Q: The site on this DNA alkylation repair enzyme from Rhodobacterales mixes aromatic rings with lysines, arginines and a few acids. How can a minibinder cover the rings without burying charges that have no partner?

The target: MTLDEALADLRARIEPGRAEGAAAYHKVEREYLGVTNPAINEITTGWRRTLTVDERVTLADALWQTDIYEARLAAAKLLTQARIKGDAPVWALIVSWVPDFDSWAIADHVCMAGQKRLVADPTRVDTVEGWTTSDHMWTRRAALVITLPWTKQNHPKPEDLAIRDRVLGWAASYVDDREWFIQKAVAWWLRDLSKHDPDRTRAFLAAHGDRMKAFARKEAGKYLA

The starting binder: DDDDFYDFDDFLWHHFSMFRYNYGDGEDLSPEEMISLFKLIYGDFSPEQTKELLKLYYEYFDD

Structure prediction before any mutation:
Amino acid sequence: MTLDEALADLRARIEPGRAEGAAAYHKVEREYLGVTNPAINEITTGWRRTLTVDERVTLADALWQTDIYEARLAAAKLLTQARIKGDAPVWALIVSWVPDFDSWAIADHVCMAGQKRLVADPTRVDTVEGWTTSDHMWTRRAALVITLPWTKQNHPKPEDLAIRDRVLGWAASYVDDREWFIQKAVAWWLRDLSKHDPDRTRAFLAAHGDRMKAFARKEAGKYLA
Amino acid sequence: DDDDFYDFDDFLWHHFSMFRYNYGDGEDLSPEEMISLFKLIYGDFSPEQTKELLKLYYEYFDD
Repeated sequence: MTLDEALADLRARIEPGRAEGAAAYHKVEREYLGVTNPAINEITTGWRRTLTVDERVTLADALWQTDIYEARLAAAKLLTQARIKGDAPVWALIVSWVPDFDSWAIADHVCMAGQKRLVADPTRVDTVEGWTTSDHMWTRRAALVITLPWTKQNHPKPEDLAIRDRVLGWAASYVDDREWFIQKAVAWWLRDLSKHDPDRTRAFLAAHGDRMKAFARKEAGKYLA
Repeated sequence: DDDDFYDFDDFLWHHFSMFRYNYGDGEDLSPEEMISLFKLIYGDFSPEQTKELLKLYYEYFDD
């Protein structure tokens, strides 16, 4: 499948008049087509059924380079799969996009693809730890979003519990960061954690909660008794 | 392997907080306009989901 064919598939699903609303909502200057996320999901699901992993990596990077909003979402969705044999090129491509992040929606969808690659090979958390000290806010935020799977285990193995505690350390290092998107990512991680490990969530809020922004602290504790 | 990034509660947290960040006091957009924007991301909402979106709108912007 060529880039032009992939773009034609996306353009066939444009909903007239929707591009302007998408641009206003996301607030980052780029081209928007006006294709809904469910439509992008349908399109990319079809591509995944017919393309090899190597073809998906090539097409995803070509879509990414267009800087079209829906093409970048499609690129991320094209790479999102739990089980991929020989996934090193997929991980490498995802990592290569992180410095380009400038949009919460695009960054979060790429991190979803990255979540699958971290679960497949948890040693990749070492690469993610390097993001936590970046001067680029979206790179720092990505470290929390890409590790969200470690909030979801009810009975984590010792090695997964060690990763959970490691990421809580990163979140603790972020509480003084006044960037709204950083505070939101900390709150997101803790809120999801509270559904599965309320004791660790309470301990974090007791130790660090007074330095969090009010909205973030409130949401982090949403499911706590 | 589906793209199930958010359940509905996560969607509400994520996109409602983004709406507040983008529009602040809610004076720029009606609750119906907010729902129209969210359909671009989520798709169609059930009647129960629509009621919850409206409830959150009024809790954050009018209450």

A: The starting design has no reliable placement on the target. Every structure here is computed rather than measured, as is every verdict on whether binding rises, falls or holds. Each round mutates the incumbent, the best binder so far.

Q: What does p.Asp1Asn + p.Phe5Tyr + p.Tyr6Glu do to binding strength?

A: Predicted binding is about the same, so the starting design stays. The binder's opening loop loses one acid, gains another and has its aromatics rearranged, but neither version settles on the target.

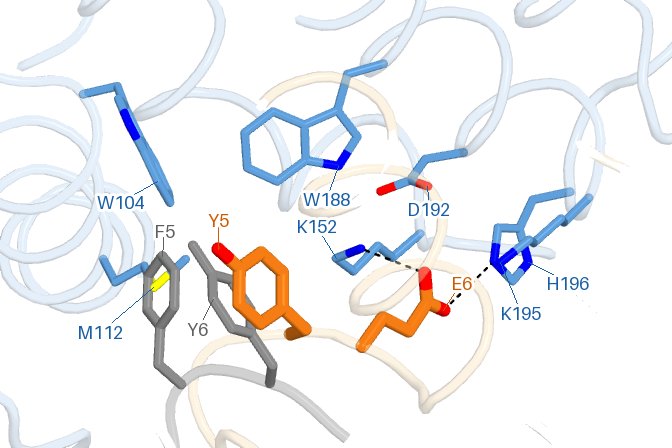
Close-up of p.Tyr6Glu and p.Phe5Tyr near target Trp104, Met112 and Trp188, with the old binder laid onto the new pose, old side chains gray, new ones orange and target residues blue. The close-ups each come from a single predicted structure, whose polar contacts are dashed; the discussion ignores those that don't recur across predictions.

Q: Is p.Asp4Glu + p.Asp9Gly + p.Ile41Lys a gain or a loss?

A: A predicted loss. Glycine may loosen the first helix, and lysine puts a charge in place of a hydrophobic group in the second, but there are no dependable contacts to check either idea against.

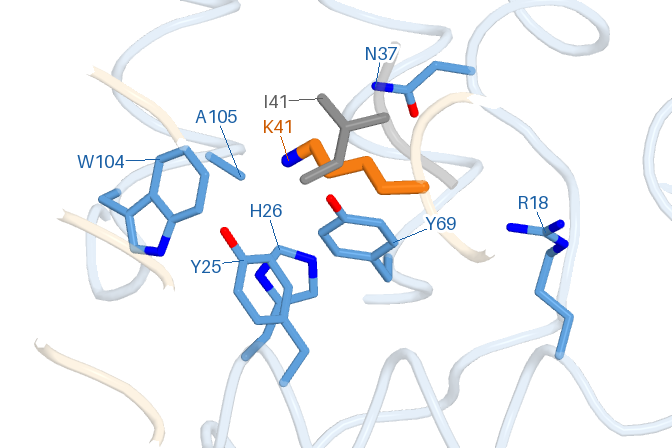
Close-up of p.Ile41Lys with target Arg18, Tyr25 and Asn37.

Q: Which binds more tightly, p.Phe5Met + p.Asp10Asn + p.Ser17Lys or the incumbent?

A: The incumbent, by prediction. The loop loses a ring and the first helix becomes less negative. The placement remains uncertain, leaving the cause open.

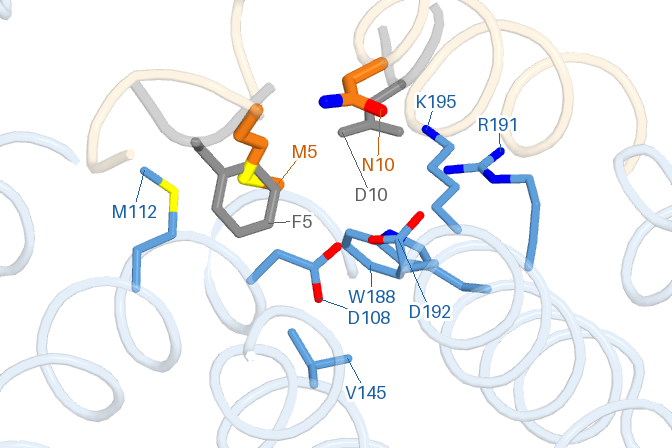
Close-up of p.Phe5Met and p.Asp10Asn with target Met112, Trp188 and Arg191.

Q: How does p.Met18Phe + p.Ile41Val + p.Tyr42Phe affect binding?

A: Computed binding strength decreases. The first helix gains a ring while the second loses a methylene and a hydroxyl, and no clear interface emerges to explain the decline.

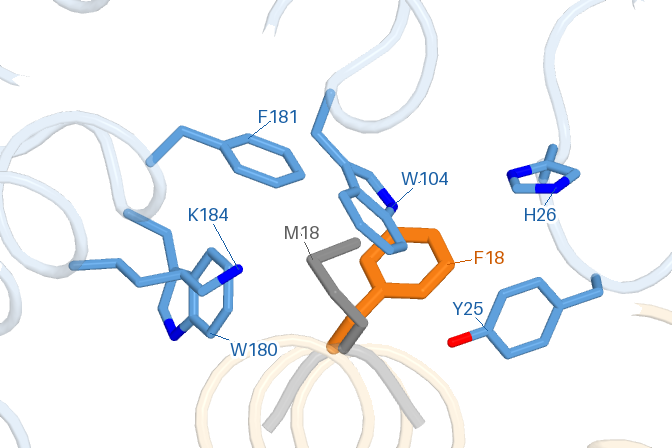
Close-up of p.Met18Phe with target Tyr25, Trp104 and Phe181.

Q: Would you call p.Asp3Phe + p.Phe5His + p.Met18Asn + p.Phe19Asp a gain or a loss?

A: Seemingly a loss, in the model. Besides the loop changes, neighboring hydrophobic residues in the first helix turn polar. That could remove useful surface, though without a settled pose it is a guess.

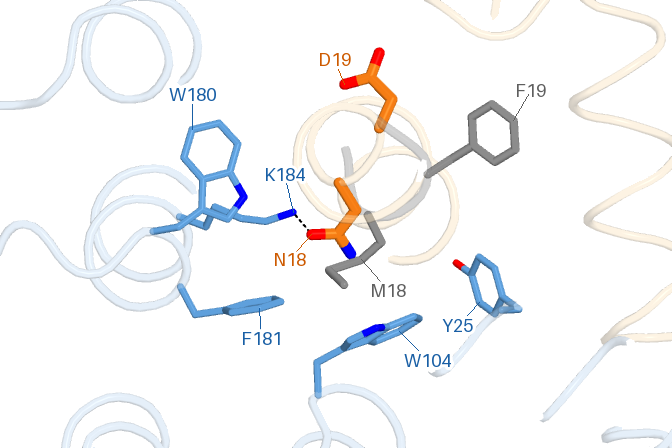
Close-up of p.Met18Asn and p.Phe19Asp with target Tyr25, Trp104 and Trp180.

Q: How does p.Asp4Asn + p.Asp7Ala + p.Met18Phe + p.Phe38His compare with the incumbent?

A: The incumbent is expected to bind more tightly. Loop acids are neutralized, the second helix becomes more polar, and phenylalanine returns at position 18, again without a trustworthy pose. The starting design stands.

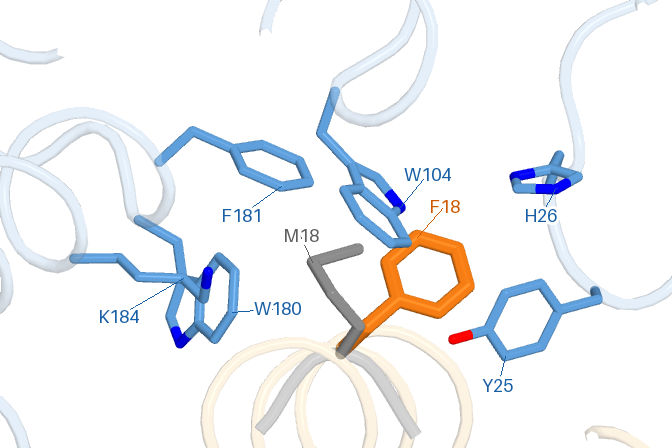
Close-up of p.Met18Phe with target His26, Trp180 and Phe181.

Q: What is the impact of p.Met18Tyr + p.Asn22Gln + p.Lys39Glu?

A: Predicted binding strength increases, and this becomes the incumbent. A defined interface appears. Binder Tyr18, in the first helix, nestles against target Tyr25, Trp104 and Phe181 and hydrogen-bonds to the backbone of target Tyr25 and His26. Binder Gln22 rests on target Lys27, and Glu39, in the second helix, forms a salt bridge with target Arg18, which the old lysine might have repelled.

Phenylalanine at position 18 could not make those side-chain hydrogen bonds, so the hydroxyl plausibly matters, but no mutation here is tested alone.

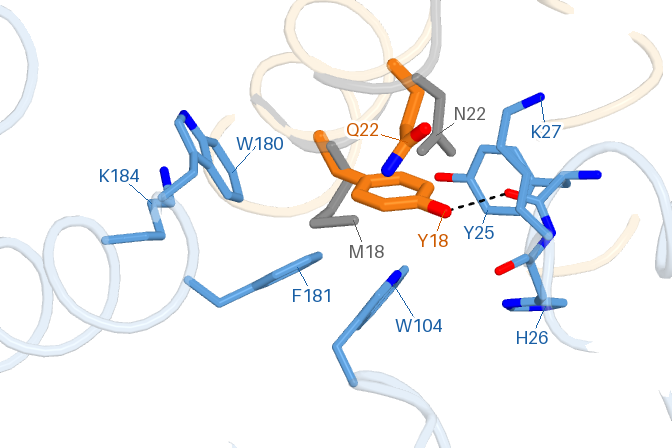
Close-up of p.Met18Tyr and p.Asn22Gln with target Tyr25, His26, Lys27 and Trp104.

Q: Gain or loss for p.Trp13Tyr + p.Leu37Asn + p.Glu39Arg?

A: A large predicted loss, and the pose is no longer reliable. In the incumbent, Trp13 of the first helix lies against target Lys184, Trp188, Arg191 and Glu219, hydrogen-bonding to the last, while Leu37 of the second covers target Gly21 and Tyr25. A smaller ring and a polar amide probably fill those places less well, and Arg39 would face the like charge of target Arg18.

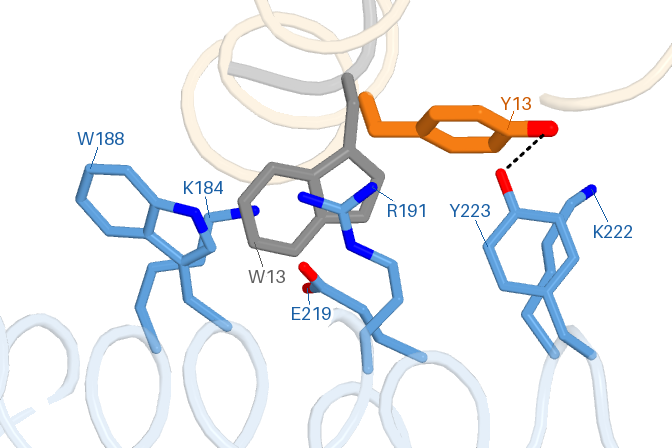
Close-up of p.Trp13Tyr with target Lys184, Trp188, Arg191 and Glu219.

Q: Which holds the target better, p.Tyr6Trp + p.Tyr23Phe + p.Leu40Phe + p.Tyr42Phe or the incumbent?

A: The incumbent does, in the prediction. Loop position 6 only grazes the target with either ring. Binder Phe23 lacks the hydroxyl that bonded to the backbone of target Ala24, and Phe40 keeps leucine's packing on target Gly21 but not on Arg18 or Ala22. Binder Phe23 and Phe42 reach target Tyr25, while Trp13 loses its hold on target Lys184. The new ring contacts apparently fail to repay what is lost.

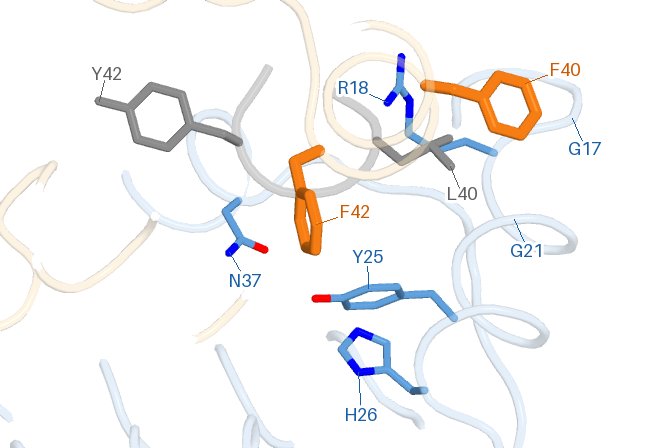
Close-up of p.Leu40Phe and p.Tyr42Phe with target Arg18, Gly21 and Tyr25, the old binder laid onto the new pose.

Q: What happens to binding with p.Phe11Tyr + p.His14Asn + p.His15Met + p.Tyr21His?

A: Predicted binding strength increases greatly, and these mutations, all in the first helix, are carried forward. Binder Tyr11 packs on target Trp104 and His109, where phenylalanine had no stable contact. Asn14 keeps histidine's contact with target Trp188, adds Trp104, and hydrogen-bonds to Lys184. Met15 lies across target Tyr25 and Trp104, trading histidine's side-chain hydrogen bond to Tyr25 for a backbone one. His21 retains target Trp180 but gives up Phe181.

The pose shifts too. Binder Phe5 reaches target Thr80 and Tyr6 hydrogen-bonds to target Asp108, although Tyr18 loses its bond to target Tyr25. Fuller coverage of the target's rings and an engaged loop probably explain the gain, which belongs to the whole set.

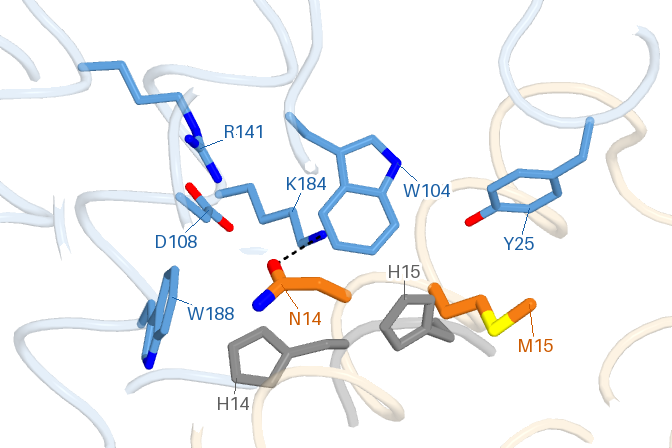
Close-up of p.His14Asn and p.His15Met with target Tyr25, Trp104, Lys184 and Trp188.

Q: Is p.Tyr6Phe + p.Glu39Leu + p.Tyr42Gly + p.Asp63Tyr a gain or a loss?

A: Seemingly a heavy loss, as modelled. Binder Tyr6 bonds to target Asp108 and packs on His109, Met112 and Trp188, whereas Phe6 finds no steady partner in the shifted pose. Leu39 loses the backbone bond to target Arg18, Gly42 loses tyrosine's packing on target Asn37 and Pro38, and the terminal Tyr63 cannot keep the salt bridge to target Lys218. Several anchors seem to fail together.

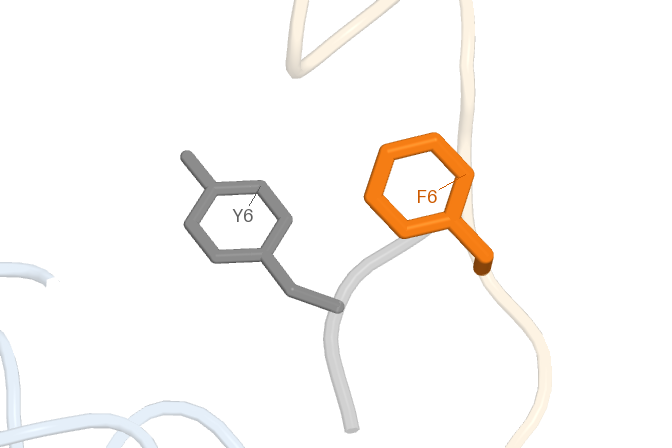
Close-up of p.Tyr6Phe, with the old binder laid onto the new pose.

Q: Between p.Asn14Arg + p.Gln22Ser + p.Leu40Ile and the incumbent, which binds more tightly?

A: The incumbent, by a wide predicted margin. Binder Arg14 gains a salt bridge to target Asp108, but asparagine's bonds to target Lys184 go, as does the bond from binder Tyr6 to that same aspartate. The arginine may be competing with the tyrosine. Meanwhile the shorter Ser22 scarcely reaches target Lys27, and Ile40 no longer packs on target Arg18.

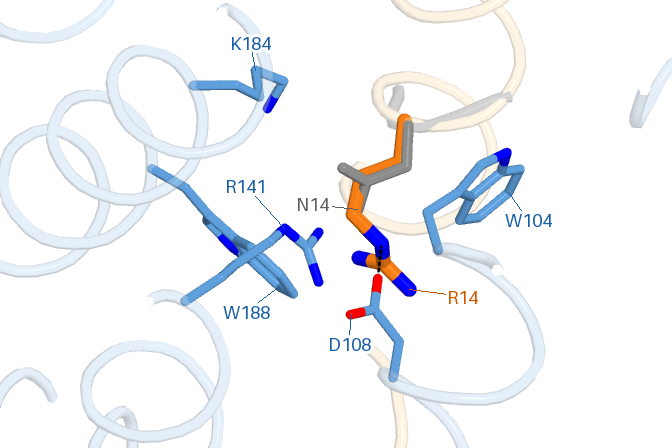
Close-up of p.Asn14Arg with target Trp104, Asp108 and Lys184.

Q: What effect does p.Asp1Glu + p.Tyr6Phe + p.Tyr11Gln + p.Glu59Lys have?

A: Computed binding strength falls sharply, and the pose moves. Binder Phe6 keeps only target Met112, having no hydroxyl for Asp108, and Gln11 abandons target Trp104 and His109. Lys59, in the third helix, replaces a salt bridge to target Lys222 with a like charge, while Glu1 loses only a glancing contact. The missing tyrosines and the charge reversal are all plausible causes.

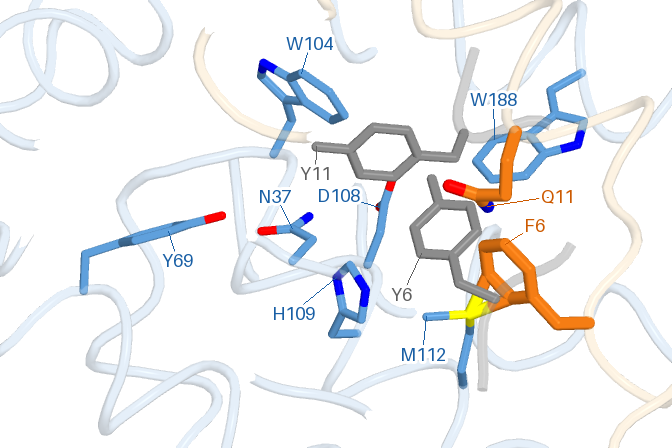
Close-up of p.Tyr6Phe and p.Tyr11Gln with target Trp104, Asp108, His109 and Met112.

Q: How do you rate p.Asp3Pro + p.Phe5Tyr + p.Tyr6Ile + p.Asn14Thr, gain or loss?

A: A large loss, by prediction. Binder Pro3 adds a backbone bond to target Lys116, but Tyr5 only skims the surface where phenylalanine packed on target Asn41, Lys77 and Thr80. Ile6 preserves much of tyrosine's packing, without the bond to target Asp108 or the contact with Trp188. Thr14 keeps only target Trp104. Packing alone seems a poor substitute for the hydrogen bonds at positions 6 and 14.

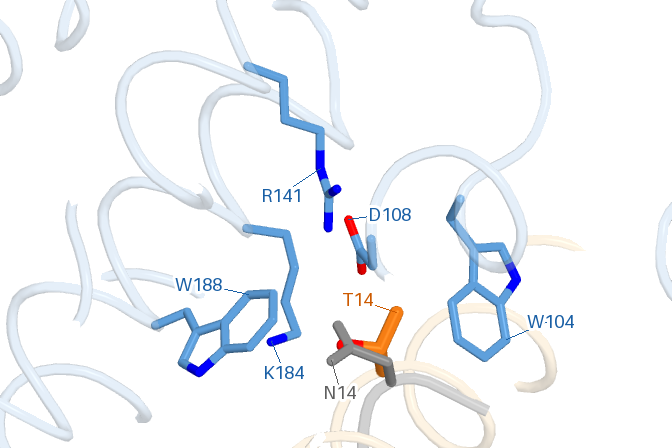
Close-up of p.Asn14Thr with target Trp104, Lys184 and Trp188.

Q: Which is the tighter binder, p.Asn14Asp + p.Leu40Glu + p.Tyr42Val or the incumbent?

A: The incumbent is predicted to be far tighter, and the variant has no dependable placement. Acids might look suited to target Lys184 and Arg18, but binder Asn14 also sits against tryptophans, where a charge may be costly to bury, and Leu40 supplies nonpolar packing. Val42 also removes the ring that covers target Asn37 and Pro38.

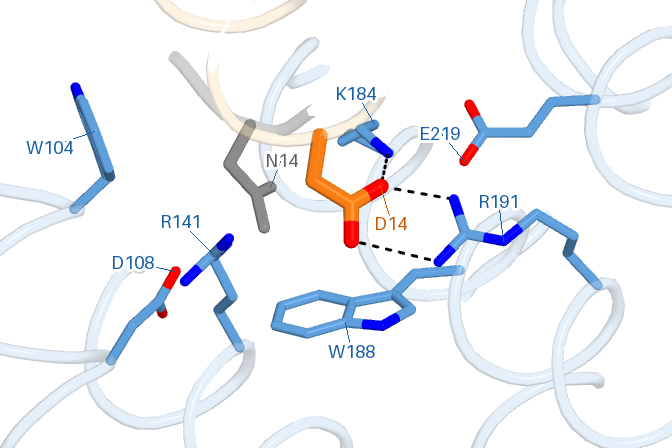
Close-up of p.Asn14Asp with target Trp104, Lys184 and Trp188.

Q: How does binding respond to p.Phe5Leu + p.Tyr6Trp + p.Asp10His?

A: Predicted strength drops steeply, and the pose becomes uncertain. Both well-packed loop rings change shape. Histidine relieves the like-charge approach of binder Asp10 to target Asp192, but forfeits its salt bridge with Arg191. The damage cannot be divided among them.

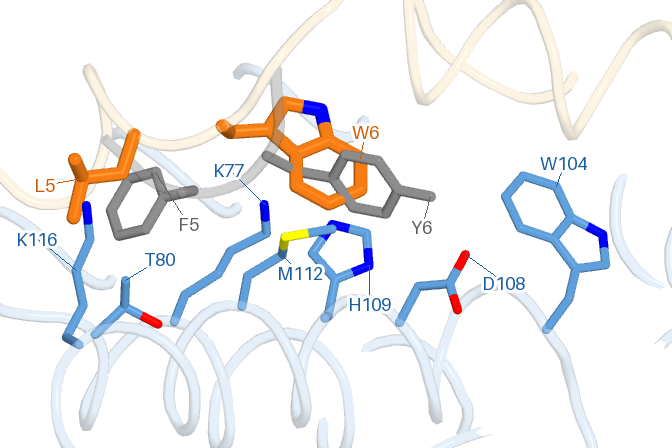
Close-up of p.Phe5Leu and p.Tyr6Trp with target Lys77, Thr80 and Asp108, the variant laid onto the earlier design's pose.

Q: Does p.Asp1Leu + p.Asp3Glu + p.Phe5Tyr + p.Asp63Arg look like a gain or a loss?

A: A severe loss, in the model. Binder positions 1 and 3 have little contact before or after. Tyr5 keeps target Thr80 but loses Asn41 and Lys77, and Arg63 gives up the salt bridge to target Lys218. Removing acids from a binder facing a basic surface may add to the cost.

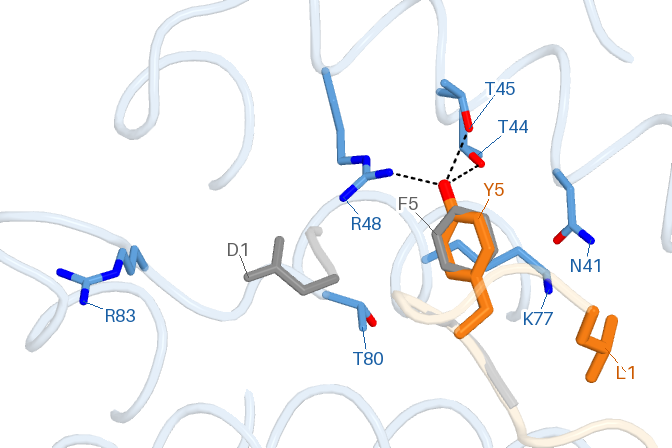
Close-up of p.Phe5Tyr and p.Asp1Leu with target Asn41, Lys77, Thr80 and Arg83.

Q: How does p.Asp2Ala + p.Met15Gln + p.Glu39Tyr + p.Ile41Asp compare with the incumbent?

A: The incumbent is expected to bind much more tightly. Binder Gln15 hydrogen-bonds to target Tyr25 and Asp41 makes a backbone bond to target Asn37, but neither packs on Tyr25 as methionine and isoleucine do. Tyr39 keeps the backbone bond to target Arg18, and Ala2 loses only a faint contact. The pose shifts and binder Phe5 leaves its patch. Target Tyr25 appears to prefer nonpolar cover.

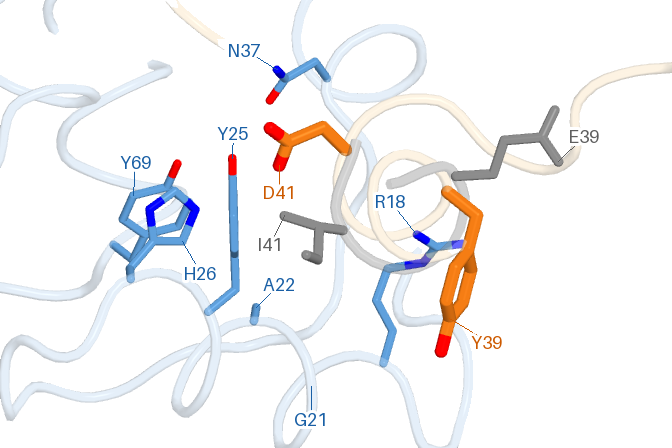
Close-up of p.Ile41Asp and p.Glu39Tyr with target Arg18, Tyr25 and Asn37.

Q: Which design comes out best, and what does this target want?

A: The best carries p.Phe11Tyr + p.His14Asn + p.His15Met + p.Met18Tyr + p.Tyr21His + p.Asn22Gln + p.Lys39Glu. It has a confidently modelled interface and is predicted to bind far better than the start.

Its sequence: DDDDFYDFDDYLWNMFSYFRHQYGDGEDLSPEEMISLFELIYGDFSPEQTKELLKLYYEYFDD

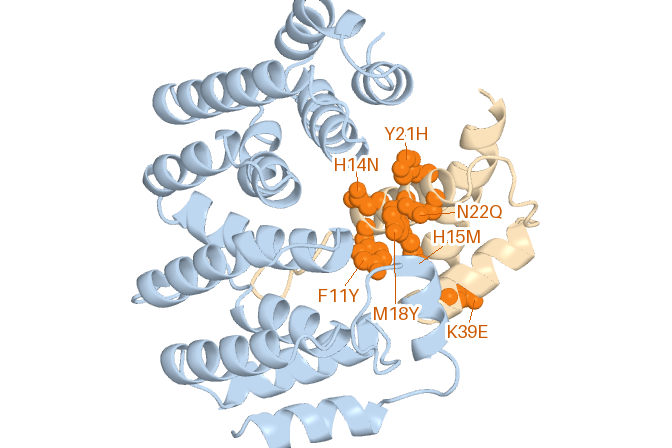
The whole final complex, with the target pale blue, the binder pale orange and side chains that differ from the start as orange spheres.

A: The predictions favor a first helix that covers the target's rings while satisfying nearby polar groups. That means binder Tyr11 on target Trp104, Trp13 against target Trp188 and Glu219, a small neutral Asn14 bonding to target Lys184, and Tyr18 among the aromatics, bonding to the backbone of target His26. Nonpolar Met15, Phe19 and Ile41 cover target Tyr25. In the binder's loop, they favor phenylalanine at 5 and tyrosine at 6, whose hydroxyl reaches target Asp108. Binder Leu40 and Tyr42 seat the second helix, and acids at binder positions 4, 10, 59 and 63 pair with target Lys116, Arg191, Lys222 and Lys218.

Because mutations come in groups, each preference is an inference. The predictions argue against a charge at binder position 14, polar replacements around target Tyr25, reshaping the loop's rings, and positive side chains facing the target's lysines and arginines.